# A helical minibinder against glycine cleavage system H protein

A phenylalanine on a surface strand marks this site on glycine cleavage system H protein, its ring set among aliphatic and acidic side chains.

Target: MMNWEFREGLKYSKDHEWVRVDEGNLVIVGITDYAQHKLGDVVFVELPEVDDEVKAGESMGVIESVKAVADVFSAIDGVVTEVNEDLLDQPELLNQEPFEGGWIAKIELSNEGQLNELLDMEGYKEFIRQEEEG

Starting binder: MSEEEILAEMAAIDDPVEAFRALRERRNRALRRAGGDRRLRRRIRKFYNRIFRRLARIHQARYAARQ

Predicted starting complex, target first:
């Protein structure tokens, strides 16, 4: 059985993105360890732009690997305040440190209540278990 | 160089990791030359994002053909 990494205290989406609450209504977002394993070696990341509006369920970026392409779907509504420009030079950070150096964007939430609709770590683990077992 | 010329140069690199690294370096040089000009940086990113997508399709097709 595969041993995926998870982090307590994060919120997770069914599109395999994590959300960390930083301070107040600021959040940091990225992809999960499960997602980066499914993608394989990442070679390019299309980041959102600072000041972009993002909406839950809509693509805010694209990750390309040698074998696959995946949209980065926003889990929340908000405005992008910062992007991880290290990914322009080192996209492999998404593989190596998906929860740390591989963060994608910082977003100022428009609706903090949306966090309550996301999965916690245990809920996400169960979601993945069901996806893998079919 | 035109989009087509850059794509052809990158696609000639057989190793996809090397090809994408070379394309990233080319884009990053252009971004460094643009400095803090946000409009120009956005145009550079859009120009190169299209090339990255096309290069990815080429290498994904090559990967699929080897399976």
């Amino acid at each position: 059985m595969m041993n995926w990494e998870f982090r307590e205290g994060l919120k997770y989406s069914k599109d395999h993105e994590w959300v960390r609450v930083d301070e107040g209504n600021l959040v940091i977002v990225g992809i999960t360890d499960y997602a980066q394993h499914k993608l394989g070696d990442v070679v390019f990341v299309e980041l959102p732009e600072v000041d972009d509006e993002v909406k839950a369920g809509e693509s805010m970026g694209v990750i390309e690997s040698v074998k696959a392409v995946a949209d980065v779907f926003s889990a929340i509504d908000g405005v992008v305040t910062e992007v991880n420009e290290d990914l322009l030079d080192q996209p492999e950070l998404l593989n190596q440190e998906p929860f740390e150096g591989g963060w994608i964007a910082k977003i100022e939430l428009s609706n903090e209540g949306q966090l309550n609709e996301l999965l916690d770590m245990e809920g996400y683990k169960e979601f993945i278990r069901q996806e893998e077992e079919g | 160089m035109s989009e087509e010329e850059i794509l052809a140069e990158m696609a000639a690199i057989d190793d996809p990791v090397e090809a994408f690294r070379a394309l990233r370096e080319r884009r990053n040089r252009a971004l460094r030359r643009a400095g803090g000009d946000r409009r120009l940086r956005r145009r550079i990113r859009k120009f190169y994002n299209r090339i990255f997508r096309r290069l990815a399709r080429i290498h994904q097709a090559r990967y699929a053909a080897r399976q």

That phenylalanine is F44. The 67-residue binder lays its second and third helices across it, reaching target L88 and D89 on one side and target V66 and K67 on the other. All structures and outcomes here come from computation, not experiment. Each step is compared with the reference, the best design so far.

## Step 1: F20L and R42N

Binder F20, in helix 2, rests on target V43 and F44, while R42, in helix 3, lies against target E49. With F20L and R42N, the binder is predicted to hold the target less firmly. No reliable pose emerges, and the two substitutions cannot be judged separately.

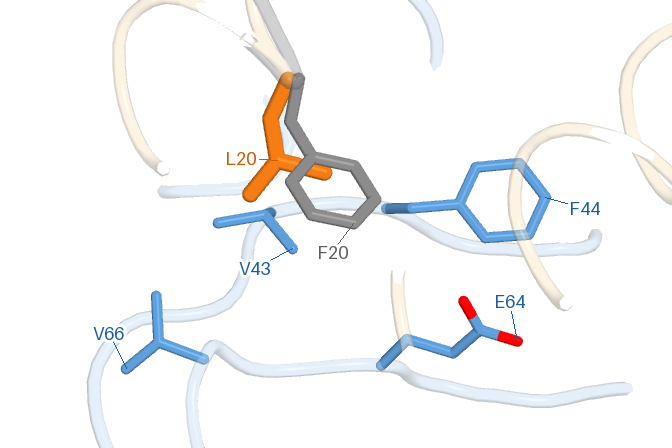
F20L overlaid on the earlier pose, with the old side chain gray, the new one orange, and target V43, F44, E64 and V66 blue. Here and below, any dashes link polar atoms that lie close in one sampled model; only those that persist from model to model count as bonds in the text.

## Step 2: R24W

Binder R24, in helix 2, hydrogen-bonds to the backbone of target V43 and touches P91. When it becomes tryptophan, predicted affinity falls sharply. The binder cannot be placed with confidence; perhaps the rigid indole is too bulky here.

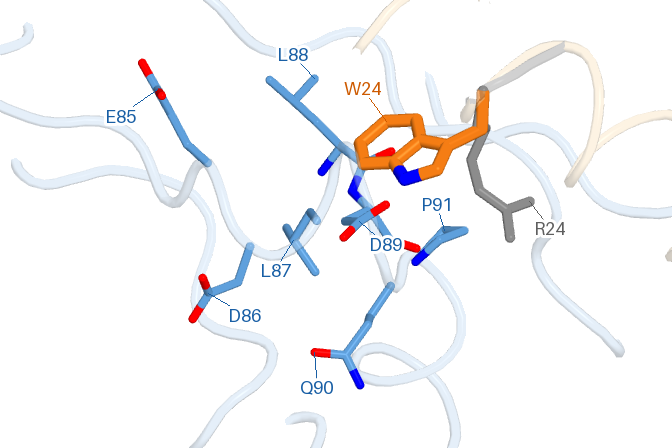
R24W overlaid on the earlier pose, beside target E85 through P91.

## Step 3: R38K

Binder R38, in helix 3, forms a salt bridge with target D51. In modelled binding, R38K leaves the design on par with the reference, and it is not kept. The lysine finds no steady partner and binder P16 leaves target V66, so the bridge seems dispensable.

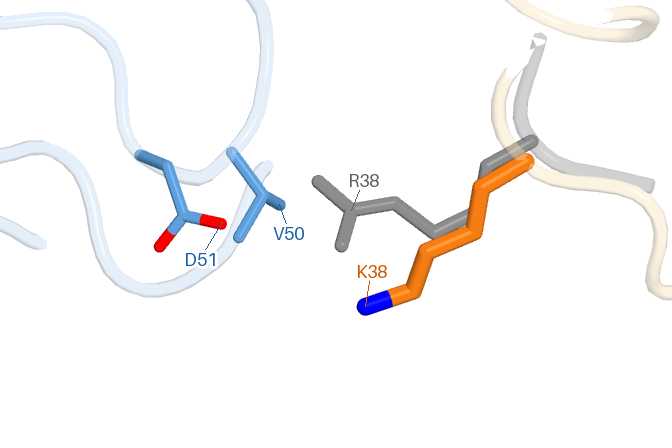
R38K near target V50 and D51.

## Step 4: I13Y and R45Y

Binder I13 sits in a loop without steady target contact, and R45, in helix 3, pairs with target E49. With tyrosine at both positions, the binder is predicted to hold the target far more firmly, and becomes the reference.

Y13 has no steady contact either, but Y45 lies on target L88, and binder R24 and R27 gain contacts with target D89. Covering a leucine probably pays better than a salt bridge that competes with water, though this step alone cannot divide the credit.

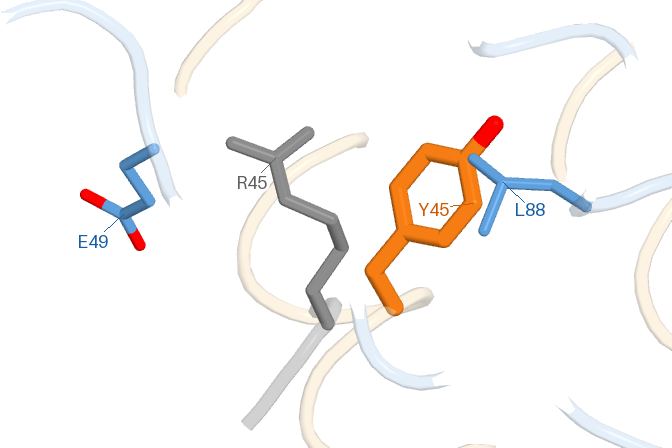
R45Y with target E49 and L88.

## Step 5: Y45R

Binder Y45, which covers target L88, reverts to arginine while Y13 stays. Computed affinity falls steeply. The bridge to target E49 returns and the new D89 contacts disappear, which points to Y45 as the main source of the previous gain. Both tyrosines carry forward.

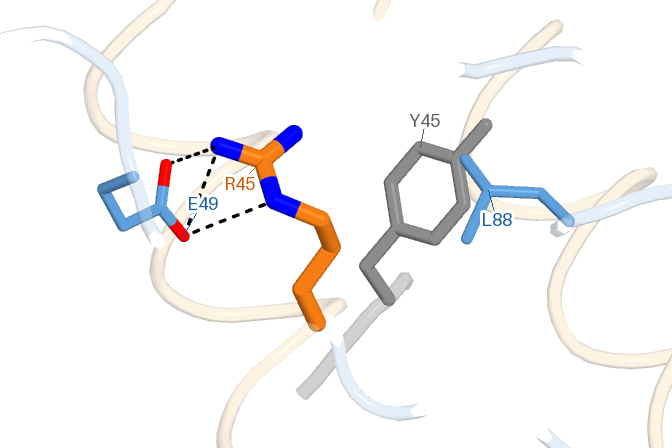
Y45R with target E49 and L88.

## Step 6: F20W

F20W enlarges the binder ring that sits on target V43 and F44. For predicted binding, this makes the design far inferior to the reference. There is no trustworthy pose to inspect, but the space may be too closely fitted to a phenyl ring to accept an indole.

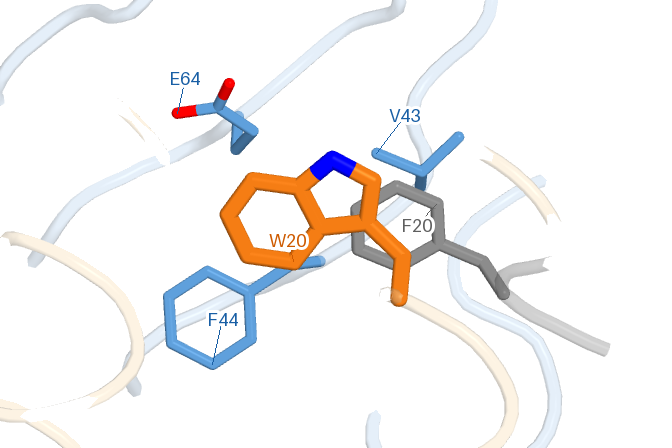
F20W with target V43, F44 and E64.

## Step 7: Y63E

Binder Y63, late in helix 3, lies against target K67. With Y63E, the binder is expected to hold the target much less firmly. The glutamate only grazes target V66 and forms no bridge to K67. An opposite charge apparently cannot replace a ring laid along the lysine.

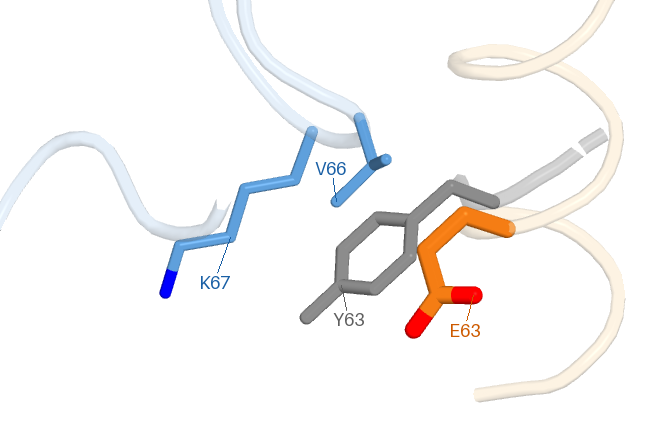
Y63E with target V66 and K67.

## Step 8: H59F

Binder H59, in helix 3, just brushes target V66. Changed to phenylalanine, it raises predicted affinity, and H59F joins the reference. F59 is equally peripheral, and binder R57 loses a salt bridge to target E64, so the contacts do not explain the gain.

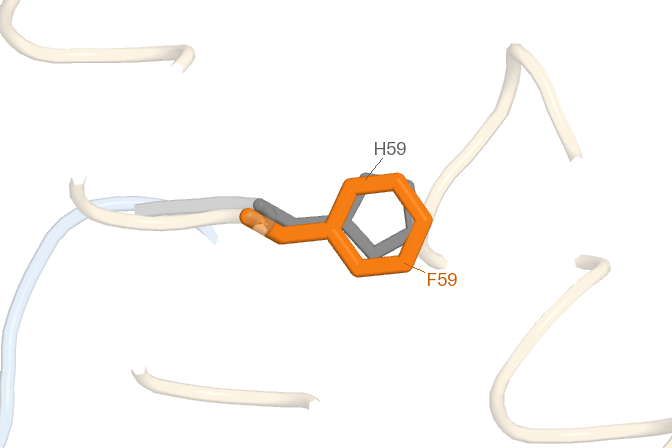
H59F, with no target residue near enough to draw.

## Step 9: R24I

Binder R24 now hydrogen-bonds to the backbones of target V43 and D89 and leans on D89 and P91. R24I puts modelled binding level with the reference, which keeps its arginine. Isoleucine loses the hydrogen bonds but preserves the packing, while binder R21 gains a bridge to target E92. Packing may suffice here, or the new bridge may compensate.

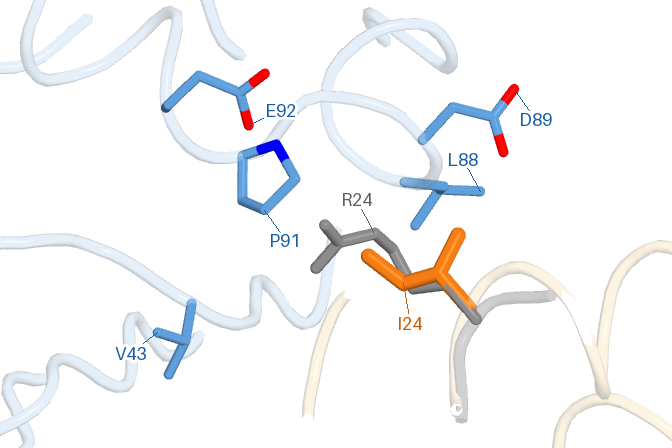
R24I with target V43, L88, D89, P91 and E92.

## Step 10: R27I

Binder R27, in helix 2, donates a hydrogen bond to the backbone of target L88 and pairs with D89. With R27I, the predicted hold is far weaker. The pose shifts, I27 meets target F44, and binder F20 loses that ring. The arginine's polar contacts probably keep the helix in register.

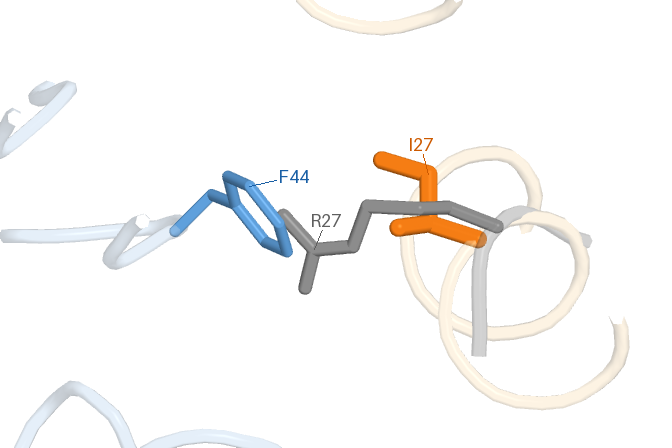
R27I beside target F44, with the old binder overlaid on the new pose.

## Step 11: F20L

Binder F20, still on target V43 and F44, now becomes leucine with no accompanying substitution. Computed affinity drops sharply. L20 retains only V43, and the binder shifts so that its L23, R24 and R27 meet target F44. Leucine seems unable to span both residues as phenylalanine does.

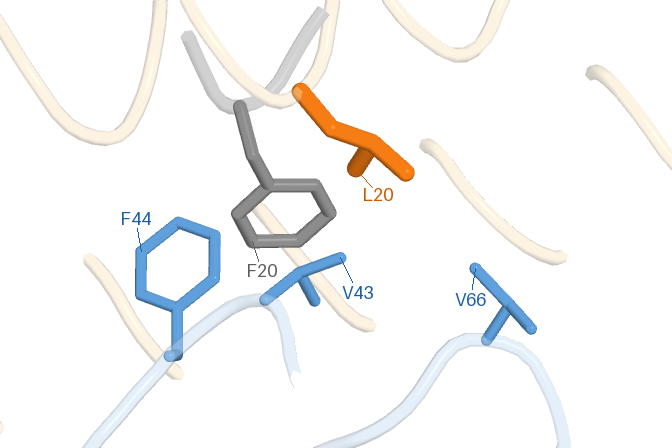
F20L with target V43, F44 and V66.

## Step 12: F52N

Binder F52 meets target F44 from helix 3. In predicted binding, F52N makes the design inferior to the reference. Asparagine still touches F44, but a small polar amide is presumably a poor cover for a hydrophobic ring.

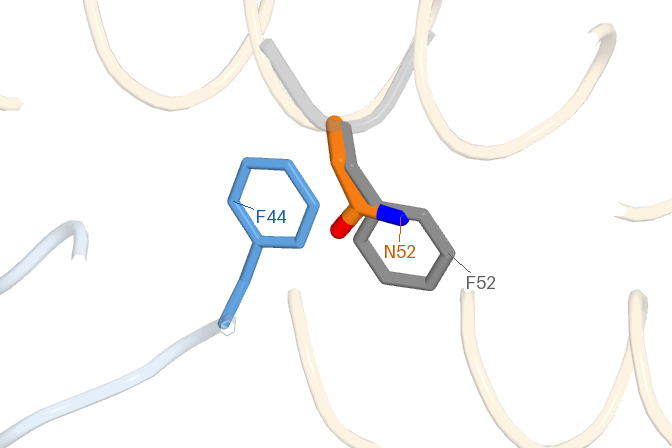
F52N against target F44.

## Step 13: R42Q and Q60E

Binder R42 now has no steady partner. Q60, further along helix 3, hydrogen-bonds to target E64 and the backbones of S65 and A68, and nestles against K67 and A68. With R42Q and Q60E, the binder is predicted to hold the target far less firmly.

No dependable pose results. Q60E is the likelier cause, since it removes a hydrogen-bond donor and puts negative charge beside target E64, but neither substitution is tested alone.

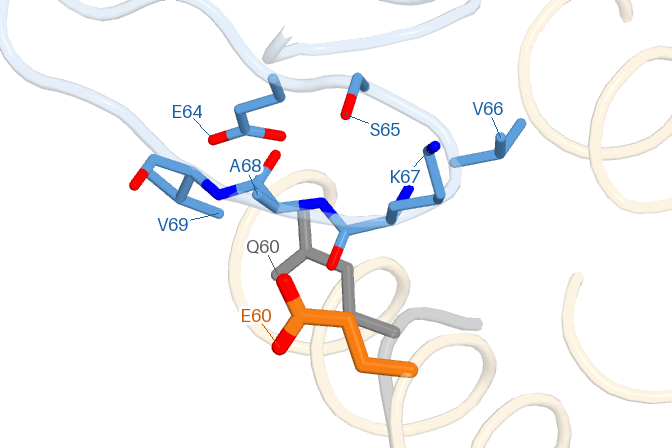
Q60E with target E64 through V69.

## Step 14: F52M

Binder F52, in contact with target F44, is changed to methionine. Predicted affinity rises, and F52M is carried forward. M52 keeps the contact, and binder R57 regains its bridge to target E64. A flexible, nonpolar side chain may fit around F44 better than a rigid ring, without the cost of burying an amide.

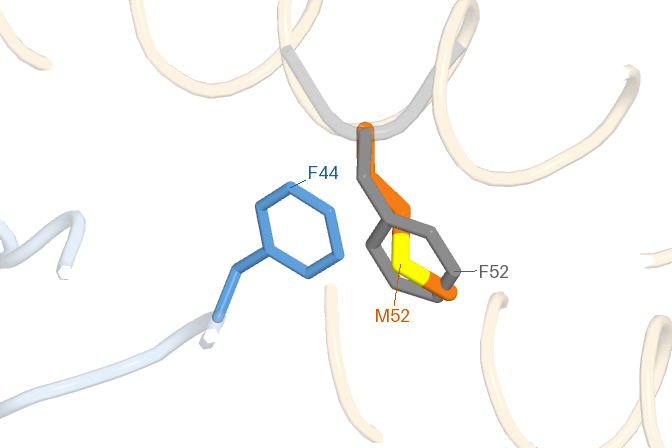
F52M against target F44.

## Step 15: Y63R

Y63R replaces the binder ring lying on target K67. The design ranks far below the reference in modelled binding. Arginine still touches K67, but binder Q60 loses its contact there and binder P16 comes off target V66. Repulsion between the positive charges may loosen this end of the interface.

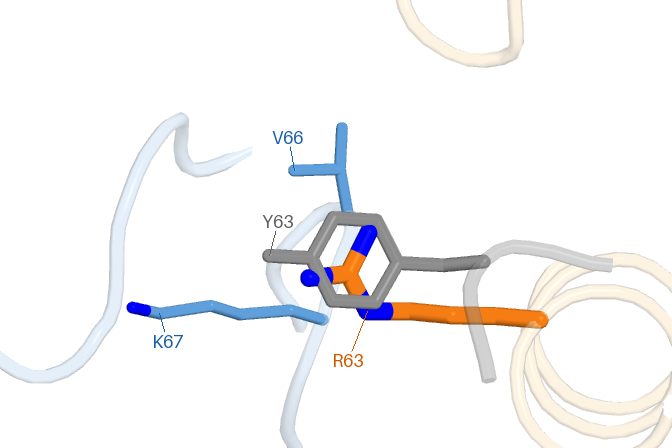
Y63R with target V66 and K67.

## Step 16: Y63L

The same binder tyrosine, on target K67, now becomes leucine. With Y63L, the expected hold is less firm. The contact survives, and the penalty is milder than with either charged residue, suggesting that leucine supplies part of what the broad aromatic face offers.

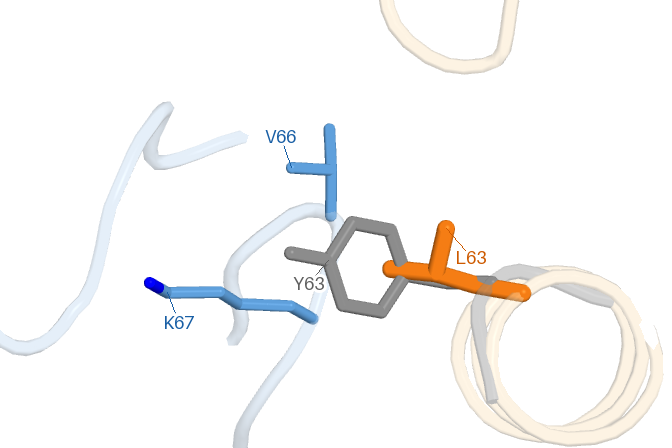
Y63L with target V66 and K67.

## Step 17: R27N and R53K

Binder R27 engages target L88 and D89, while R53, in helix 3, lies against target E46 and pairs with it. With both replaced, computed affinity falls steeply. N27 has no lasting contact and binder Y45 leaves target L88, whereas K53 keeps the bridge and also reaches target F44. That casts suspicion on R27N, in line with R27I, though the pair does not isolate it.

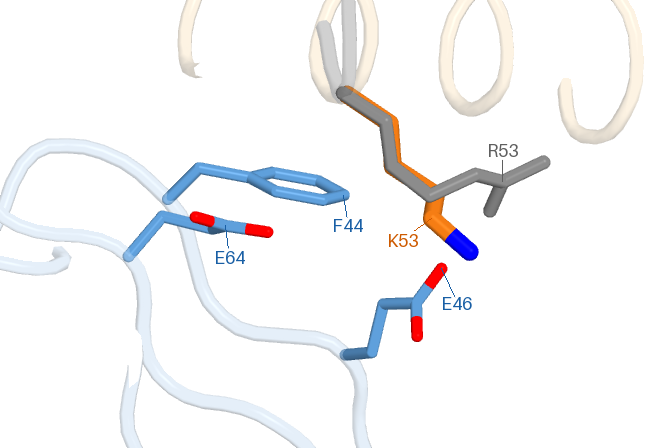
R53K with target F44, E46 and E64.

## The design with I13Y, R45Y, F52M and H59F

The best design is the reference from step 14. It has a confidently modelled interface and is predicted to bind far better than the starting binder.

Final binder: MSEEEILAEMAAYDDPVEAFRALRERRNRALRRAGGDRRLRRRIYKFYNRIMRRLARIFQARYAARQ

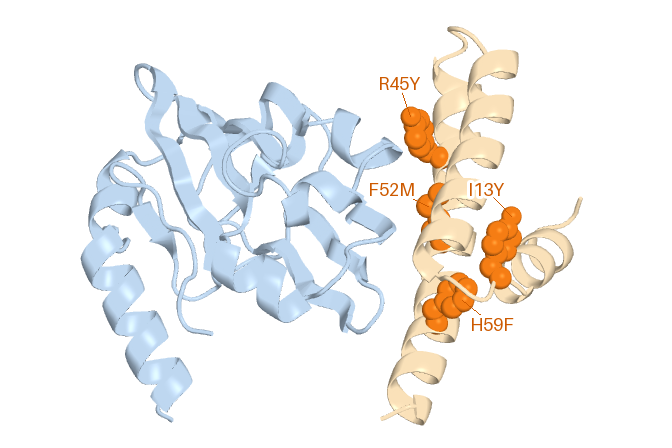
The final complex, with the target pale blue, the binder pale orange, and the side chains from I13Y, R45Y, F52M and H59F as orange spheres.

## What this target wants

The predictions favor a well-fitted nonpolar center: binder F20 across target V43 and F44, methionine at binder position 52 against F44, and tyrosine at 45 over target L88. Around it, they favor binder R27 reaching target L88 and D89, binder Y63 along target K67, and probably a neutral amide at position 60. Phenylalanine at 59 helps for no evident reason, while 24 tolerates isoleucine and 38 tolerates lysine.

On the binder, they argue against leucine or tryptophan at 20, tryptophan at 24, short side chains at 27, a small polar residue at 52, and a charge of either sign at 63. Although the site is acidic, they also disfavor trading the aromatic packing at 45 for a salt bridge.